Target, a calcineurin-like phosphoesterase domain-containing protein from Lactobacillaceae: MKKRIALLSDVHGNSTALSAVVEDLKKRDVDTCWFLGDLVMPGPGNNELFDLLAGINTDIYIKGNWDDCFLEVIKSHSTLDLSDESDVYIGILGQYVYEKLSTNNRDKIKKFETCATRVINNLKISISHNLPDKNYGSALIPVAETSNFNELFINSSFDIAVYGHVHHQLLRYSSQGQLVINPGTIGEPFFAHSKLNNDRRAQYAILEIDETGLADVDFRKVTYNLDQEMSLARNISLAYAELYSEMIYDGRVYTHNQEILKKINQKNNYLNALRPFLDSFSEE

Starting design, a 63-residue minibinder: MSDDLDDVYDEFMSELVSRGMGSWLTYSIKREYEEVKAKNSPEAKEKYKEYMLSLMEIFDELD

The site consists mostly of target loops, including K134 to V143, H165 to H168, E188 to A192 and G251 to N257. The binder meets it with its second helix, the end of its first, the loop between them and part of its third. All structures and outcomes here come from computation, not from laboratory measurement. Each variant carries mutations in the binder and is compared with the parent sequence, the best design up to that point.

Could S to H at position 28, with K to N at position 30, boost predicted affinity for the target?

Result: No, predicted binding falls sharply. The variant has no reliable pose, so only the parent's contacts offer clues. Binder S28 lies against target G137 and S138, hydrogen bonding to the G137 backbone and to H165, where a histidine ring may not fit. Asparagine also lacks the charge for binder K30's salt bridge to target D84.

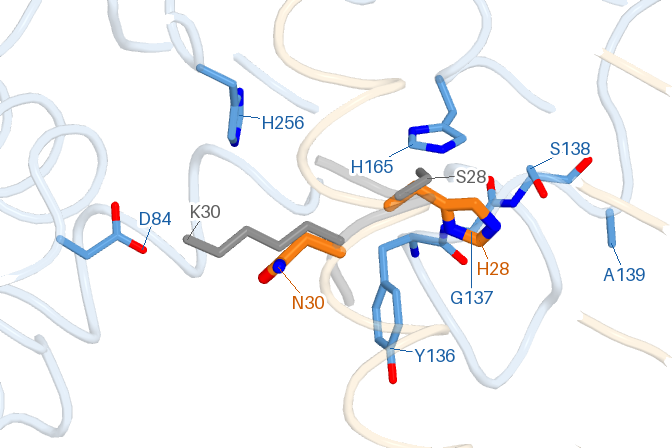
S to H at 28 and K to N at 30, overlaid on the parent's pose near target D84, G137 and H165, with old side chains gray, new ones orange and target residues blue. Only one of the repeated predictions is pictured each time, with dashes for its possible hydrogen bonds; the text goes by what most predictions agree on, which may be fewer bonds.

In what direction, if any, would R to Q at position 31 and E to P at position 32 move binding?

Result: Steeply downward in the prediction, with no dependable placement. In the parent, binder R31 hydrogen bonds to target Y136, and binder E32 to the backbone and side chain of target S138. Proline cannot replace the glutamate's bonds and may distort the second helix.

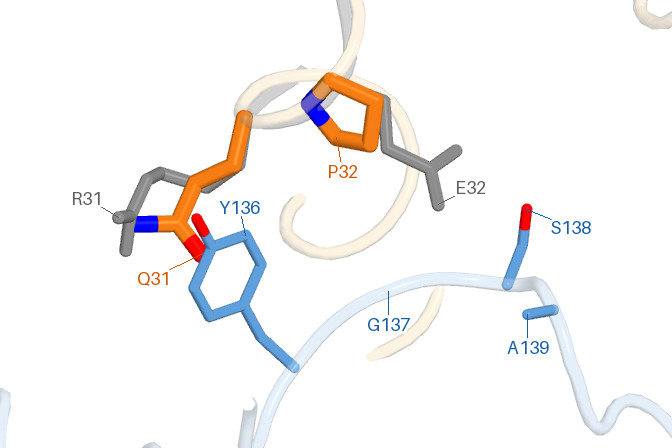
R to Q at 31 and E to P at 32, overlaid on the parent's pose beside target Y136 to A139.

What happens to binding with G to Y at position 20 and W to L at position 24?

Result: Predicted binding gets much weaker, and the pose is uncertain. Binder G20 makes a backbone hydrogen bond with target V253, in a loop that may depend on glycine's flexibility. Binder W24 rests against target I141, H165, V166 and H167, a surface leucine probably cannot cover.

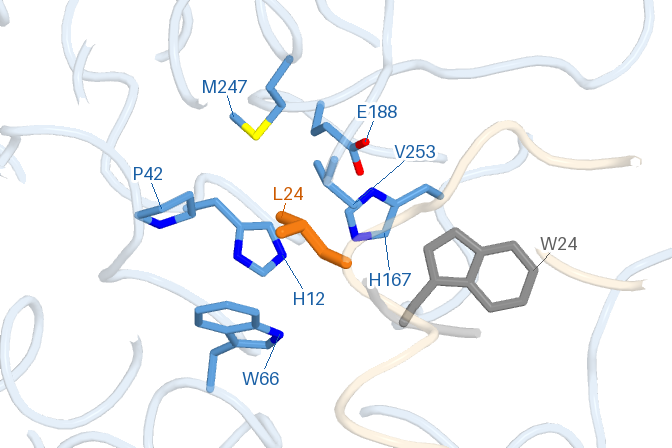
W to L at 24, with target residues including W66, H167 and E188.

Is the variant with I to Q at position 29 and E to W at position 35 predicted to strengthen or weaken binding?

Result: It is predicted to weaken it greatly, leaving no trustworthy pose. Binder I29 only grazes target S138, whereas binder E35 forms a salt bridge with target K134 and a hydrogen bond with Y136. Losing that carboxylate seems the likelier cause, though the mutations are not separated.

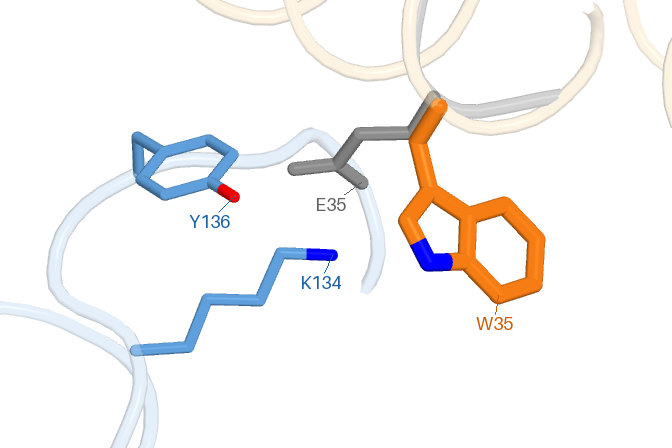
E to W at 35, overlaid on the parent's pose beside target K134 and Y136.

Which label fits R to P at position 31 with E to D at position 32: gain, loss or neutral?

Result: A large predicted loss, without a settled pose. Proline removes the long side chain lying against target Y136 and may kink the helix. Aspartate keeps the charge but could be too short for the bonds to target S138.

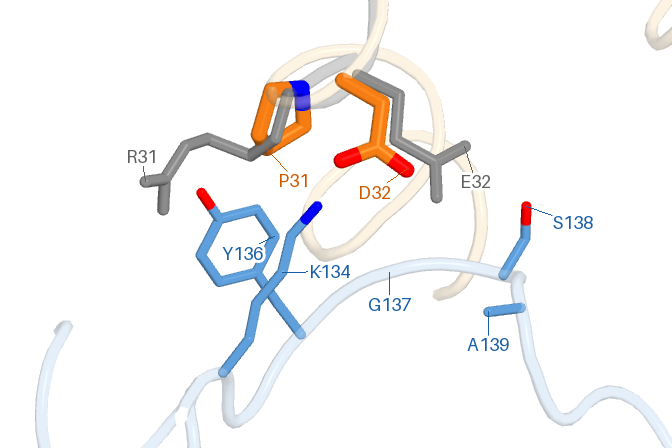
R to P at 31 and E to D at 32, overlaid on the parent's pose near target Y136 and S138.

Could G to S at position 22, with E to F at position 35, tighten predicted binding?

Result: No, it is predicted to reduce binding a great deal, and no convincing complex emerges. Binder G22 only brushes target F190 and V253. As with tryptophan, an aromatic ring at binder position 35 cannot form the salt bridge to target K134, which may explain both outcomes.

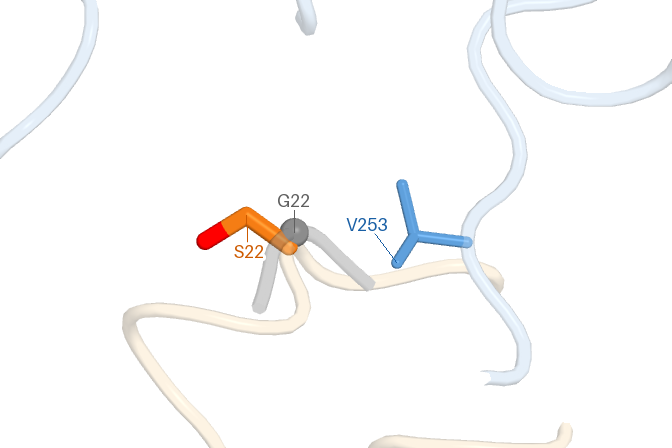
G to S at 22, overlaid on the parent's pose beside target V253.

Which way, if any, would R to K at position 31 and F to Y at position 59 move binding?

Result: Upward, by prediction. Binder K31 gives up arginine's hydrogen bond to target Y136 but still lies against it. In the third helix, Y59 reaches target A192, where phenylalanine had no lasting contact. Binder W24 also adds contacts with target P142, H168 and F190. Broader packing may explain the gain, but neither mutation can be credited alone. Both pass into the parent sequence.

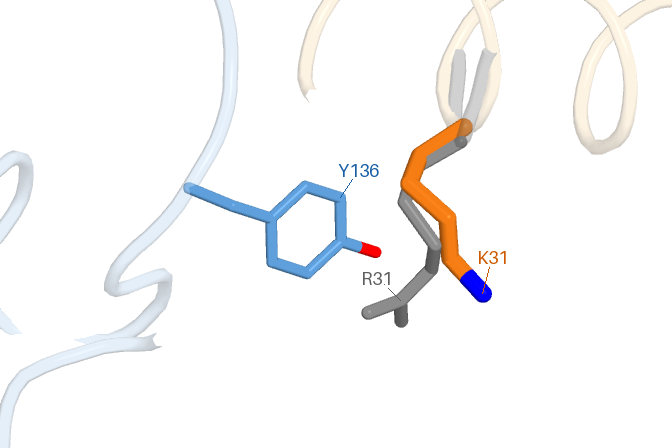
R to K at 31, beside target Y136.

What becomes of binding with E to D at position 35 and Y to N at position 59?

Result: It is predicted to get far weaker. Binder D35 keeps the hydrogen bond to target Y136 but loses the packing there and the salt bridge to K134, suggesting that length matters as well as charge. Binder N59 leaves target A192, and binder W24 loses its three added contacts. New hydrogen bonds elsewhere apparently do not compensate.

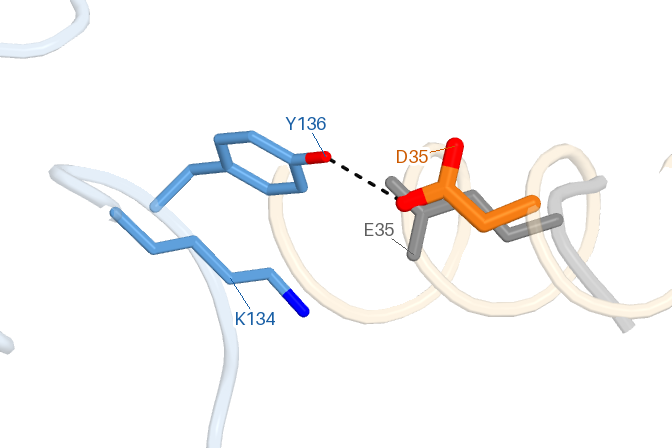
E to D at 35, beside target K134 and Y136.

Are G to L at position 20 and M to I at position 21 predicted to strengthen or weaken binding?

Result: They are predicted to weaken it severely, with no reliable placement. Leucine may hinder the close backbone approach to target V253, and branched isoleucine may not reach target F190 as the flexible methionine does.

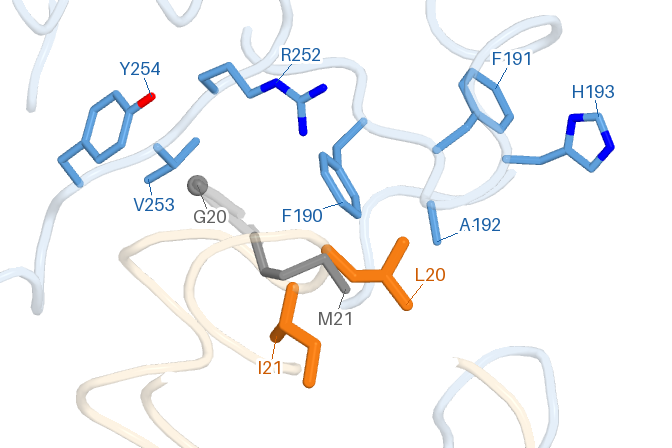
G to L at 20 and M to I at 21, overlaid on the parent's pose near target F190 and V253.

Is W to M at position 24 with L to M at position 55 a gain, a loss or neutral?

Result: A heavy predicted loss, and the pose is unresolved. Binder W24 spans target I141, P142, H165 to H168 and F190, while binder L55 also touches I141. Methionine, like leucine earlier, probably cannot stand in for tryptophan's broad, flat ring.

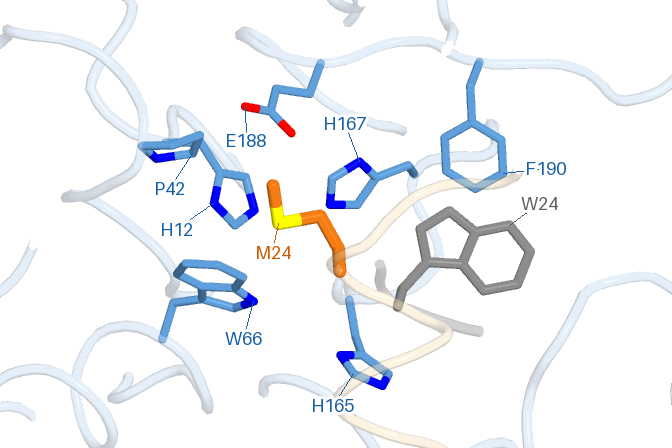
W to M at 24, with target residues including H165, H167 and F190.

Could G to R at position 20, with I to Y at position 29, raise predicted affinity?

Result: No, the expected affinity is much lower. Binder R20 forms a salt bridge with target D250 and meets N197, but sits near the like-charged R252 and lacks glycine's backbone bond to V253. Binder Y29 packs against target S138. Meanwhile binder R19, M21 and W24 lose contacts with target R252, F190 and I141, respectively, suggesting that the loop is displaced.

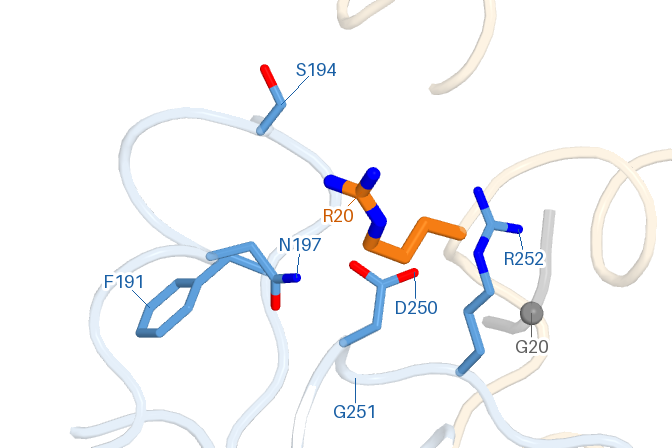
G to R at 20 near target N197, D250 and R252, with the parent overlaid on the variant's pose.

In what direction, if any, would R to K at position 19 and L to W at position 55 shift binding?

Result: Far downward, as modelled. Binder position 19 loses its backbone hydrogen bond to target R252. W55 touches target V143 as well as I141, but binder W24 loses target P142 and H168, and binder Y51 loses its bond to the target S138 backbone. The bulkier ring may be unseating its neighbours.

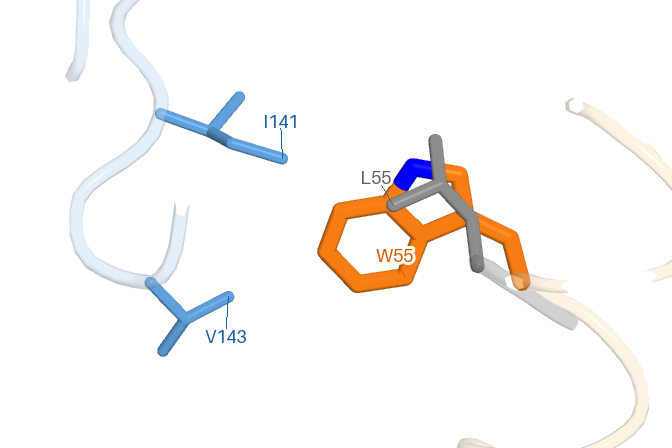
L to W at 55, beside target I141 and V143.

What happens to binding with G to Q at position 20 and K to T at position 30?

Result: Predicted binding drops steeply, with no credible pose. Threonine cannot keep the salt bridge to target D84. Glutamine joins tyrosine, leucine and arginine in faring poorly at binder position 20, which suggests a need for glycine, although each comes with a second mutation.

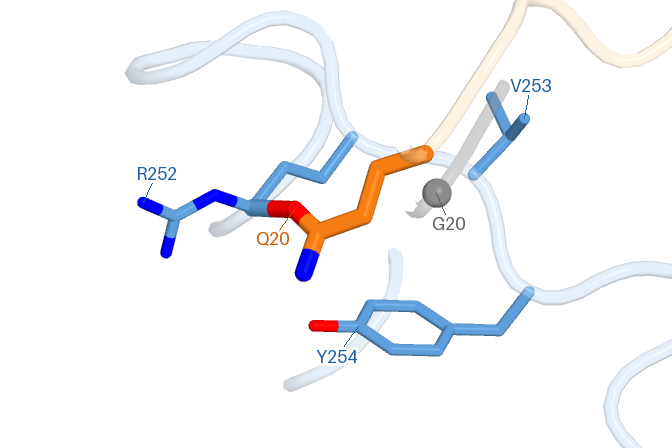
G to Q at 20, near target R252, V253 and Y254.

Is the variant with G to P at position 22 and S to D at position 23 predicted to strengthen or weaken binding?

Result: It is predicted to strengthen it. Both old residues only skim the target. Binder P22 now packs against target F190, while D23 meets target W66 and hydrogen bonds to T255, despite the nearby negative charge of E188. Binder W24 gains a bond to the target V166 backbone but leaves F190, and binder T26 loses its bond to target H256. Proline may stiffen the loop and aspartate may stabilize the start of the second helix, though their shares are unknown. The parent sequence takes on both.

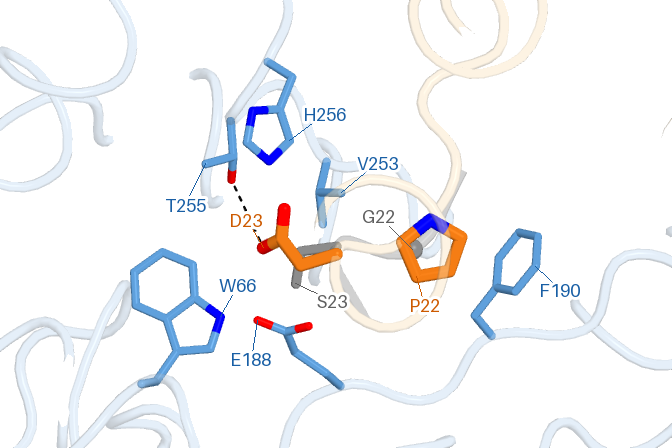
G to P at 22 and S to D at 23, near target W66, E188, F190 and T255.

Which label suits E to I at position 32 with L to V at position 62: gain, loss or neutral?

Result: A predicted loss. Binder I32 touches target Y136, but its nonpolar side chain cannot keep the hydrogen bonds to S138. The shorter V62 no longer reaches target A192. Contacts of binder W24 with target P142 and binder L55 with target I141 also disappear.

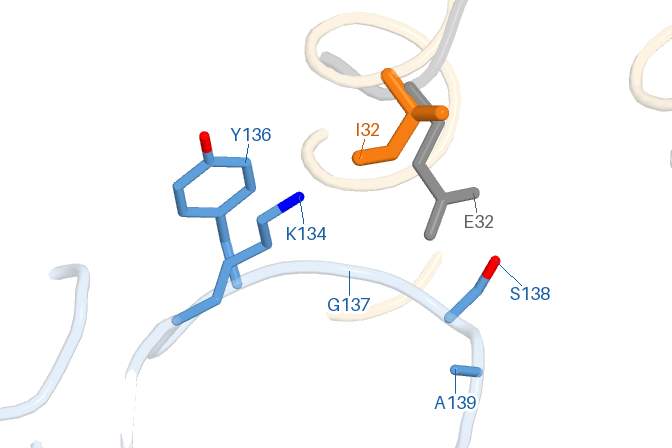
E to I at 32, near target Y136, G137 and S138.

Could P to Y at position 22, with S to N at position 28, improve predicted binding?

Result: No, it is expected to cut binding substantially. Binder Y22 touches target A192 in place of F190. Binder N28 holds on to target G137 but loses S138 and the bond to H165, again hinting that this spot suits a small residue. Binder V17 and R19 also lose their hold on target H256, N257 and R252.

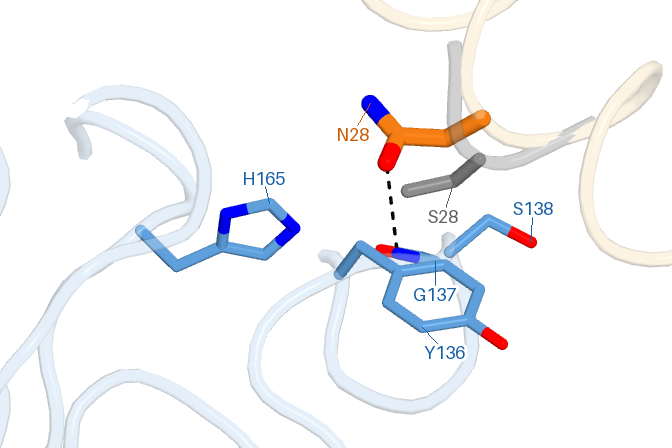
S to N at 28, near target G137, S138 and H165.

Which way, if any, would R to K at position 19 and M to I at position 56 move binding?

Result: Neither way; predicted binding stays about level, and the parent sequence is kept. Binder K19 retains the backbone bond to target R252, and position 56 has no lasting target contact with either residue. This points to tryptophan at 55 as the main problem in the earlier K19 variant, although the parent differs.

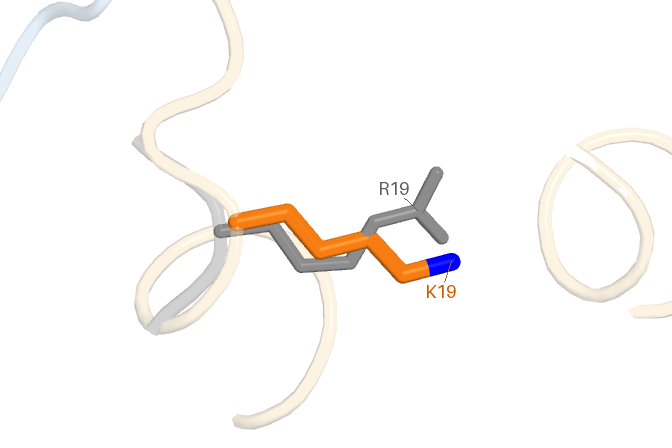
R to K at 19, with no target residue close enough to be drawn.

The best design overall combines G to P at position 22, S to D at position 23, R to K at position 31 and F to Y at position 59. It is predicted to bind far better than the starting design, and its interface is modelled with confidence.

Final sequence: MSDDLDDVYDEFMSELVSRGMPDWLTYSIKKEYEEVKAKNSPEAKEKYKEYMLSLMEIYDELD

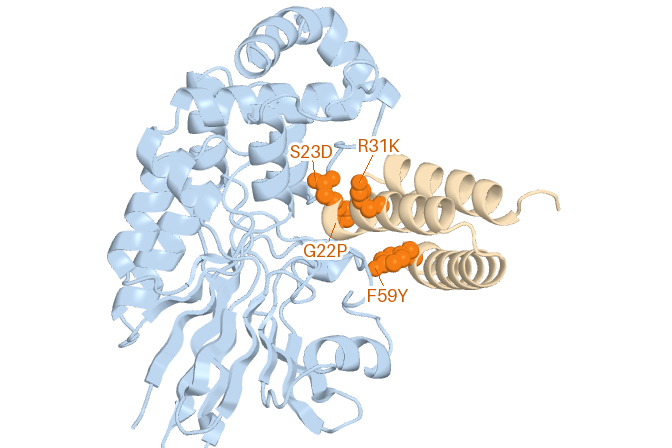
The final complex, with the target pale blue, the binder pale orange and side chains that differ from the start as orange spheres.

Because mutations come in pairs, the preference at any one position is an inference. The predictions favor a binder with a broad aromatic ring, W24, against target I141, P142 and H165 to H168. They favor a small polar S28 beside target G137 and H165, and full-length glutamates at binder positions 32 and 35, the first bonding to target S138 and the second to K134 and Y136. Binder K30 supplies a positive charge for target D84, and K31 a long side chain against target Y136.

In the binder's loop region, the predictions favor G20 for backbone pairing with target V253, M21 and P22 against target F190, and D23 bonding to target T255. Farther along, binder L55 suits target I141, while Y59 and L62 are long enough to reach target A192. Binder position 19 can accept lysine or arginine. The predictions argue against side chains at binder position 20, bulk at 28 or 55, smaller residues at 24, proline within the second helix, and shortening or neutralizing either key glutamate.